A minibinder against a DUF4440 protein of Ditylenchus destructor

The starting design is a 64-residue minibinder that lays two helices and their connecting loop against a DUF4440 domain-containing protein from Ditylenchus destructor. All structures and outcomes described here are model predictions, not experimental results.

Target sequence, possibly one domain of the protein: MPLSQKEVDCLMHGLEEEFRKAFTDRDAKAIAELYHPQATLVFTGVKCDYGREAILKTYQEFMAAAPAPFQIFPELNAEAANGEYLITRGKYTWKDDEKKHYEQVFKKGADGKYLIYHDEFTP

Starting binder: GMSEEEKEEELKFLRFMLKLIQAALRGETGELESYRDPESREIIRRYLERKERKIIRRIREIEQ

Predicted structure:
């Protein structure tokens, strides 16, 4: 059965909160564990990481650079294949910077947990 | 205003971001070059160049 829009929005809110907690803690390992082992992380035009090991290294470097908190403005939350995938798109900002694009695709694991499978954001 | 600690943290992040963007513009990461459509590549290049200029301007503002 496909997920209702309310169910999708609730799941995405929880996943965002989990990511935000790890980000606020500057916990690169916790962040990397939110990604699927074969996930792709793309910084548009800048770099692309494949797999959890590369993603961990990226977040270790990123957290070492003391990133400011970000704010997101979701524009679309959707599901596909009877909840096997969740998709979110929207805008995000660093502090007073311009709004930039992001898109994330989550994949449901056998344990029912969603992990980030594709993550792309513009700089 | 910003405290000295806040300035130092923002500068650290801006310099990190600038380094990454500049490396991409020089072709060192390969990601910009991975876009096979020349028009798309040029759009992304111009976007990165604008971000580079914006970051440089912000760094100068903070160091002032």
């Amino acid at each position: 059965m496909p997920l209702s829009q309310k169910e999708v929005d609730c799941l995405m809110h929880g996943l965002e909160e989990e990511f935000r907690k790890a980000f606020t803690d500057r916990d690169a390992k916790a962040i990397a564990e939110l990604y699927h082992p074969q996930a792709t992380l793309v910084f548009t035009g800048v770099k692309c990481d494949y797999g959890r090991e590369a993603i961990l290294k990226t977040y270790q470097e990123f957290m070492a650079a003391a990133p400011a908190p970000f704010q997101i403005f979701p524009e679309l939350n959707a599901e596909a294949a009877n909840g096997e995938y969740l998709i979110t798109r929207g805008k995000y900002t660093w502090k007073d910077d311009e709004k930039k694009h992001y898109e994330q695709v989550f994949k449901k694991g056998a344990d029912g947990k969603y992990l980030i499978y594709h993550d792309e954001f513009t700089p | 205003g910003m405290s000295e600690e806040e300035k130092e943290e923002e500068l650290k992040f801006l310099r990190f971001m600038l380094k990454l963007i500049q490396a991409a513009l020089r072709g060192e990461t390969g990601e910009l070059e991975s876009y096979r459509d020349p028009e798309s590549r040029e759009i992304i290049r111009r976007y990165l160049e604008r971000k580079e200029r914006k970051i440089i301007r912000r760094i100068r503002e903070i160091e002032q």

On binder helix 1, F13 rests against target F62, P67 and W94, F16 against target E61, F62 and A65, and M17 against target F43. The binder's loop runs along target G45, V46 and K47, making hydrogen bonds to the backbone there. Helix 2 brings binder Y47 to target P123, while binder R50, K51 and K54 form salt bridges with the acidic patch of target D97 and E98. Each candidate introduces mutations into the baseline, the best binder so far, and is compared with it.

1. With F16->T and Y35->W, the binder is predicted to bind far more weakly. In the baseline, binder F16 covers target E61, F62 and A65, while Y35 in the binder's loop only grazes target T44, G45 and E120. The candidate cannot be placed reliably, so its new contacts are unknown. Threonine may be too short to replace the ring, or tryptophan too bulky for the loop.

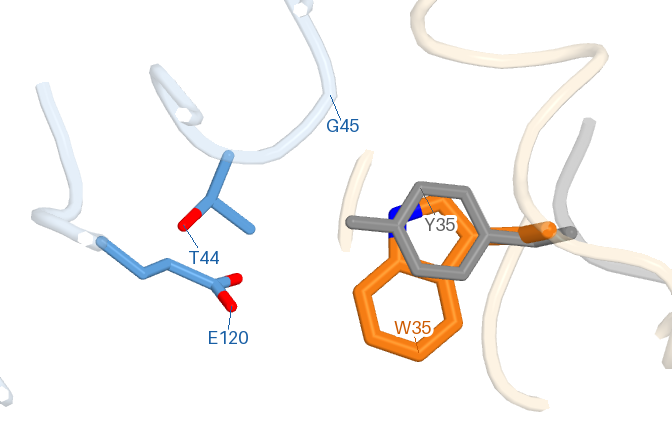
Y35->W is laid onto the baseline pose, with the old side chain gray, the new one orange, and target T44, G45 and E120 blue. Each close-up shows one of several predicted models, with close polar atoms joined by dashes; the description keeps to bonds found in a majority of the models.

2. A24->R with E31->M sends computed binding sharply down. Binder A24 on helix 1 sits against target V46, and binder E31 in the loop lies along target G45, V46 and K47. The model finds no dependable arrangement for the mutant. A long, charged arginine plausibly fits poorly where a methyl group meets a valine, though the methionine may contribute.

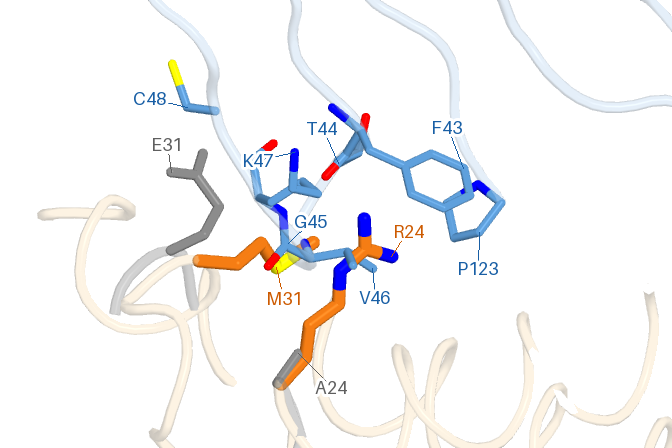
E31->M and A24->R are overlaid on the baseline pose near target G45, V46 and K47.

3. The same positions take A24->W and E31->R, and predicted affinity is much lower. No trustworthy complex emerges to show what replaces the packing around target V46. Tryptophan could crowd that valine despite being hydrophobic, and arginine would bring a positive charge near target K47.

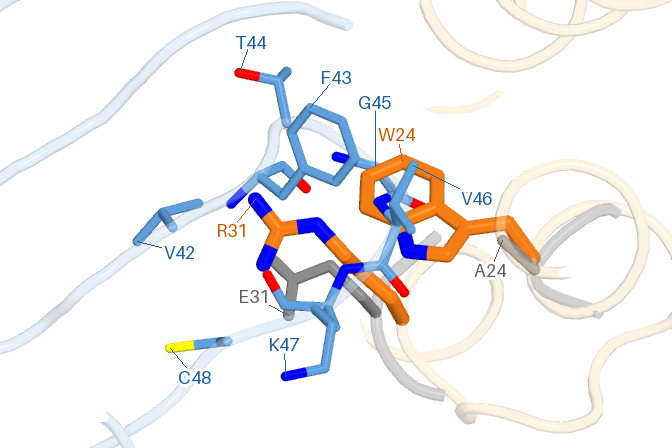
E31->R and A24->W are superimposed on the baseline pose beside target V42 through C48.

4. On helix 2, I44->Y and K51->R make the candidate far less likely to bind, by the model. Binder I44 originally brushes target T44 and G45, while binder K51 pairs with target D97 and E98 and leans on target P123. The mutant's position is uncertain. Since arginine preserves the charge, the added bulk or altered shape of either side chain is a possible cause.

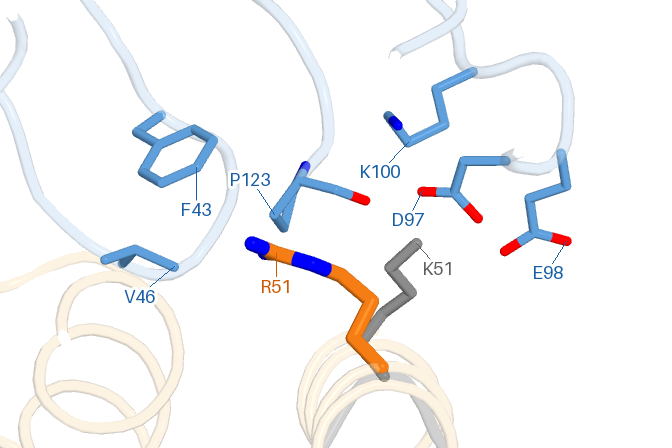
K51->R is laid onto the baseline pose among target D97, E98, K100 and P123.

5. Under E31->Y and S40->I, the modelled interface deteriorates severely. The tyrosine keeps the glutamate's partners and also reaches target V42, T44 and C48, whereas position 40 on binder helix 2 has no lasting contact in either form. Binder K54 gains a salt bridge to target E98, but binder L32 loses its backbone hydrogen bond to target G45, and binder K51 its bridge to target D97. The ring may buy its wider contact by unseating the loop.

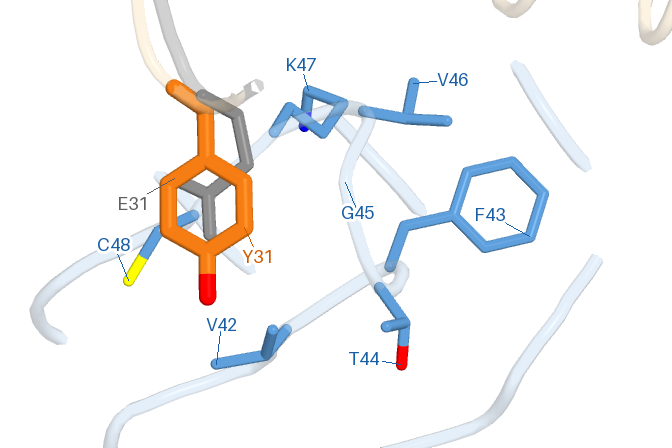
E31->Y is shown against target V42 through C48.

6. The pairing of F16->L with K51->Q is predicted to bind much more weakly. The model cannot settle on a placement, leaving only the old contacts to reason from. Leucine is hydrophobic but lacks the flat ring that meets target F62, and glutamine lacks the charge that attracts target D97 and E98. Either loss could matter.

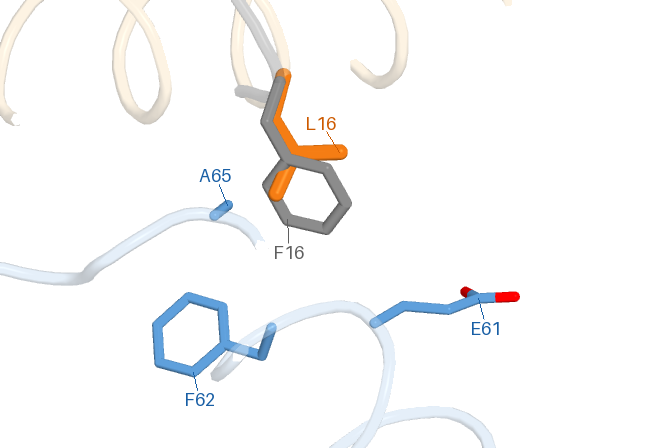
F16->L is overlaid on the baseline pose next to target E61, F62 and A65.

7. With E10->D and F13->W on helix 1, computed binding goes up. The aspartate retains the salt bridge to target K95 and now also nestles against target W94 and K95. The tryptophan keeps the phenylalanine's contacts with target F62, P67 and W94, and packs on target A65 in place of a backbone hydrogen bond. A like-charge approach between binder R58 and target K95 disappears too. The larger ring probably fills this hydrophobic patch better, although the gain belongs to the pair. Both mutations enter the baseline.

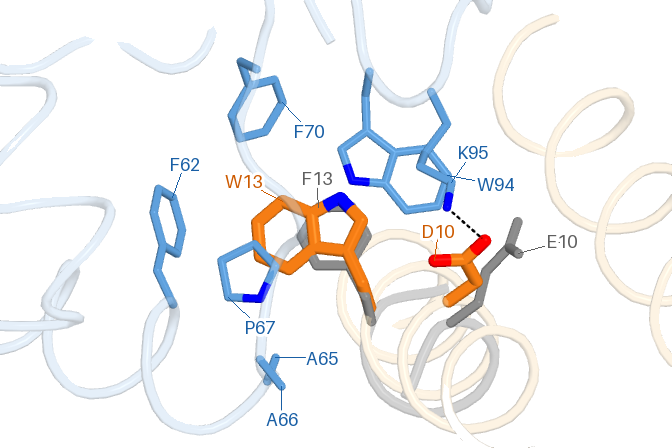
F13->W and E10->D appear with target F62, A65, P67, W94 and K95.

8. Y35->Q alone gives lower predicted affinity. The binder's loop tyrosine only skims target T44 and G45, and glutamine makes no persistent contact. So small a difference hardly explains the result, and the ring may instead help to shape the loop.

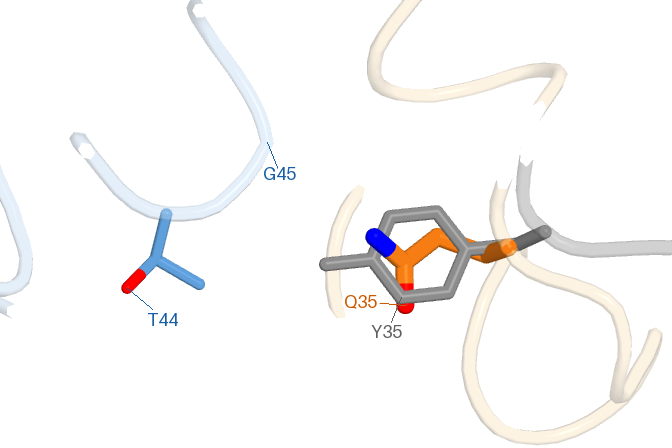
Y35->Q is shown beside target T44 and G45.

9. After the single mutation I21->S, the binder is much less likely to bind, by the model. This helix 1 isoleucine has only glancing contact with target V46 and P123, yet the serine variant has no reliable docked position. One inference is that the nonpolar side chain supports the binder's own packing, which a small polar group cannot do.

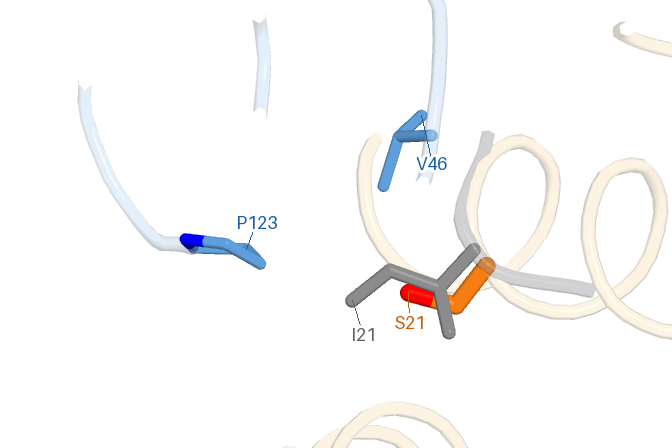
I21->S is superimposed on the baseline pose near target V46 and P123.

10. E9->D and A24->N together are predicted to bind more weakly. Binder D9 settles on target A66, which the glutamate only brushes, and binder N24 adds a hydrogen bond to the backbone of target V46 while keeping the alanine's packing. Nearby, binder L20 gains contact with target V46, and binder E31 bonds to the backbone of target C48. However, binder T29 loses its hydrogen bond to target V46, and binder E31 and L48 come away from target G45. The new interactions may displace better ones.

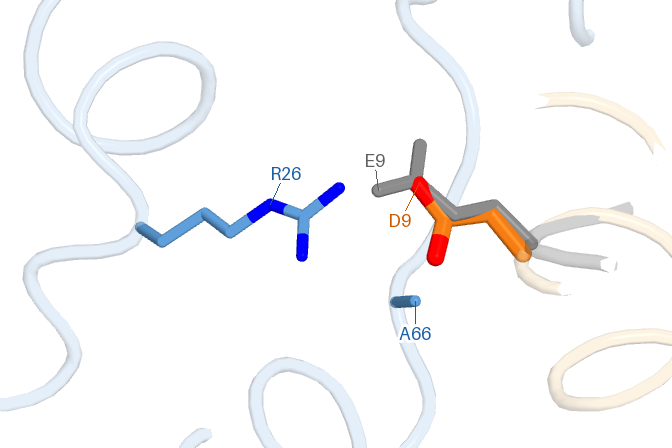
E9->D is drawn with target R26 and A66.

11. For L20->E, computed binding drops steeply. The leucine on binder helix 1 lies against target F43, and the glutamate variant cannot be positioned with confidence. Burying a carboxylate against a phenyl ring strips it of water without supplying a polar partner, a likely reason for the loss.

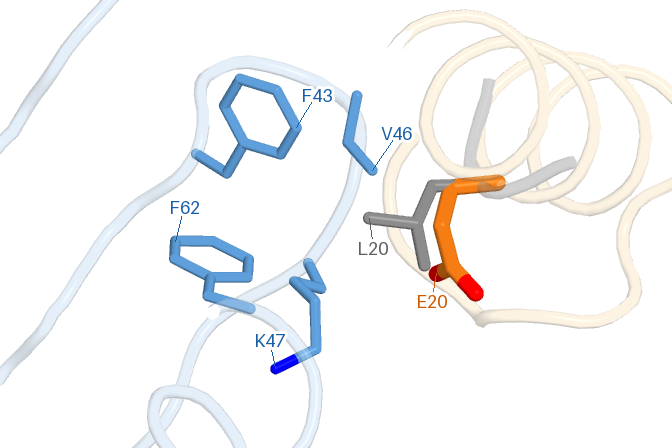
L20->E is laid onto the baseline pose amid target F43, V46, K47 and F62.

12. Combining E9->D with R58->W makes predicted affinity higher. Binder position 9 stays at the fringe, near target A65 and A66. On helix 2, the arginine scarcely reaches the target, whereas the tryptophan lies against target W94, K95 and D96. Salt bridges form from binder E6 to target K95 and from binder K54 to target D96, and binder Y47 meets target T122. A neutral ring plausibly suits the neighbourhood of a lysine better than another positive charge, though neither mutation is tested alone. Both are carried forward.

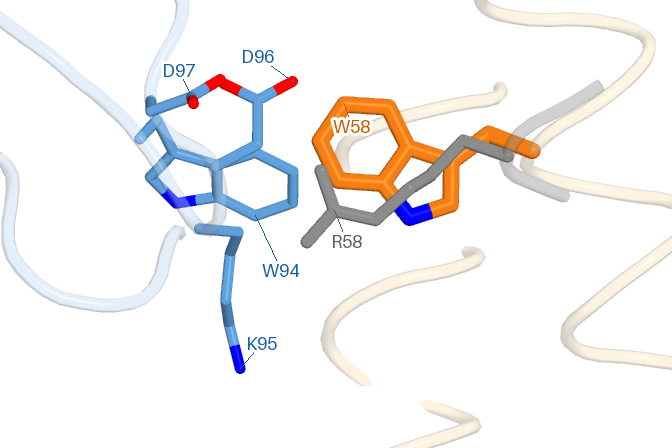
R58->W is shown with target W94, K95, D96 and D97.

13. When D10->E and W13->F restore the starting residues, the modelled interface deteriorates. The glutamate still pairs with target K95 but leaves target W94. The phenylalanine regains the backbone hydrogen bond to target A65 and touches target A66 and A68, yet misses target F70, which the tryptophan reaches. The bridge from binder E6 to target K95 also goes. This suggests that the baseline pair makes better use of the target's aromatic residues.

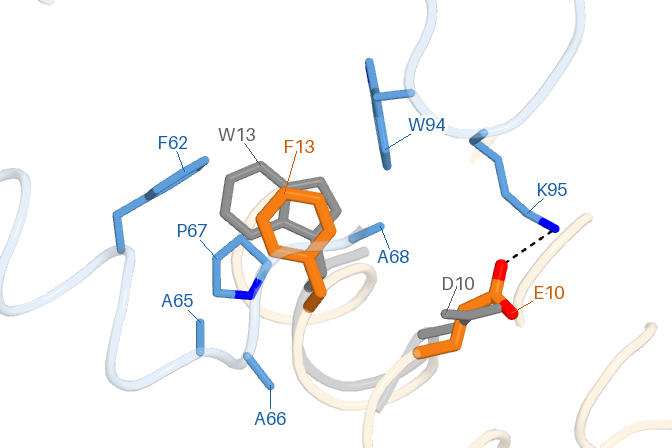
W13->F and D10->E appear among target F62, A65, P67, W94 and K95.

14. A candidate bearing Y35->L and Y47->N is less likely to bind, by the model. Binder Y47 rests on target T122 and P123 and hydrogen bonds to the latter's backbone, whereas asparagine hardly reaches that proline. Binder position 35 remains marginal. New packing by binder I44 on target T44 and P123 comes with losses on helix 1, including that of binder W13 on target F70. The reach of Y47 may matter, but replacing Y35 is already unfavourable in candidate 8.

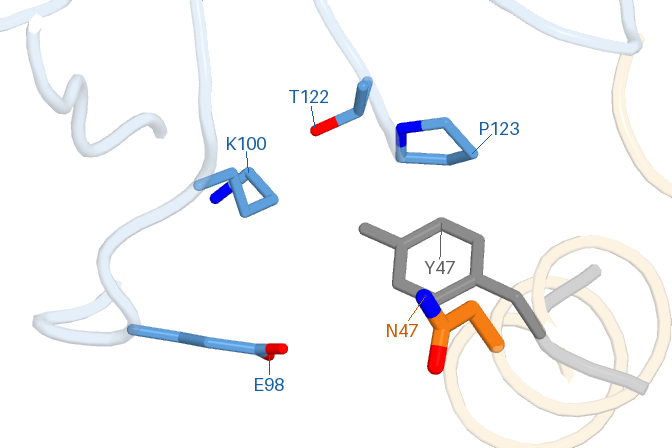
Y47->N is drawn near target E98, K100, T122 and P123.

15. L14->D plus E31->D leaves predicted affinity far lower. On helix 1, binder position 14 trades packing on target W94 for a salt bridge to target K95. In the loop, binder D31 keeps the old packing and adds hydrogen bonds to the backbone of target G45 and V46. Meanwhile binder E6, D10 and W13 lose their holds on target K95, W94 and F70, respectively. The new polar bonds apparently fail to repay the lost cover over the aromatic patch.

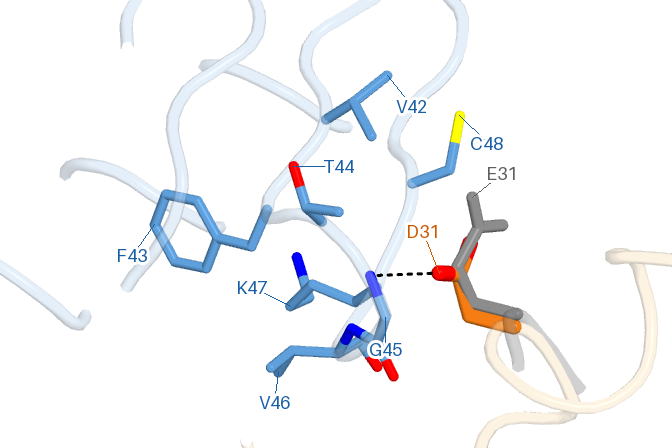
E31->D is shown alongside target V42 through C48.

16. With E31->A by itself, the binder is predicted to bind more tightly. Alanine lies along target G45, V46 and K47 just as glutamate does, so this packing needs no long side chain. Elsewhere, binder T29 stops packing on target V46 and binder Y47 on target T122, so the contacts do not explain the gain. Perhaps alanine avoids the cost of confining a flexible, charged group. The mutation joins the baseline.

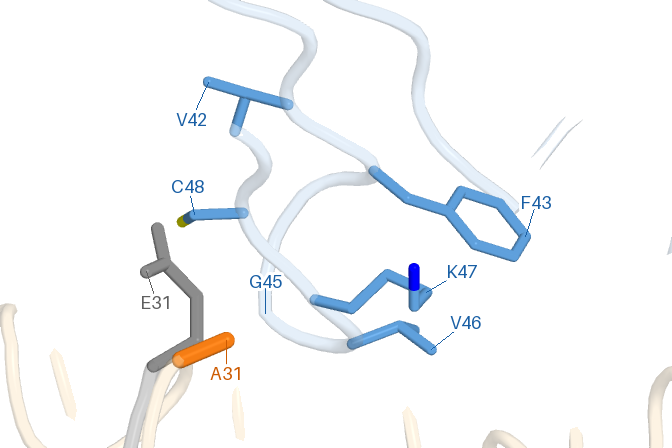
E31->A appears beside target G45, V46 and K47.

17. E6->L and T29->S bring computed binding down. Binder E6 on helix 1 forms a salt bridge with target K95, whereas leucine finds no stable partner. In the loop, serine preserves the threonine's hydrogen bond to the backbone of target V46. Helix 1 gains contacts at target A65 and A66, but binder W13 loses target F70 and binder L20 loses target K47. The missing charge pair is a plausible cause, though the serine may share responsibility.

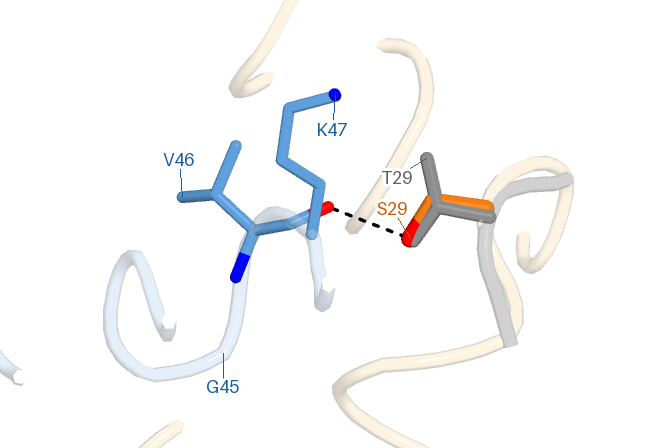
T29->S is drawn with target G45, V46 and K47.

The best design overall is candidate 16, which carries E9->D, E10->D, F13->W, E31->A and R58->W. It is predicted to bind far more tightly than the start, and its interface is modelled with confidence.

Final binder: GMSEEEKEDDLKWLRFMLKLIQAALRGETGALESYRDPESREIIRRYLERKERKIIRWIREIEQ

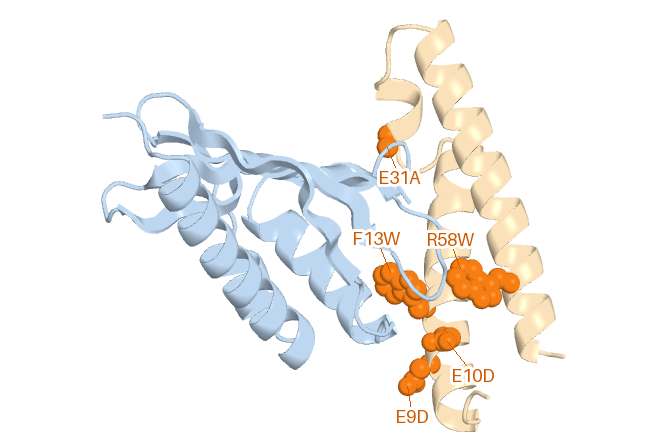
The final complex shows the target in pale blue and the binder in pale orange, with side chains that differ from the start as orange spheres.

The predictions favour a binder that covers the target's aromatic surface with large nonpolar side chains. Binder W13 spans target F62, P67, F70 and W94, supported by binder F16 on target F62, binder M17 and L20 on target F43, and binder L14 and W58 on target W94. Around this centre they favour complementary charges, with binder E6 and D10 facing target K95, and binder K51 and K54 facing the acidic patch of target D96 and E98. Along target G45 to K47, the preferred arrangement has alanines at binder positions 24 and 31 and a hydrogen bond from binder T29 to the backbone, while binder Y47 reaches target P123. Many of these preferences rest on paired mutations.

The clearest things to avoid, by the model, are an acid at binder position 20 and polar replacements for binder I21 and Y35, even though the latter two scarcely touch the target. Paired mutations also argue against bulky residues at binder positions 24 and 31, and against giving up nonpolar packing for extra hydrogen bonds or salt bridges.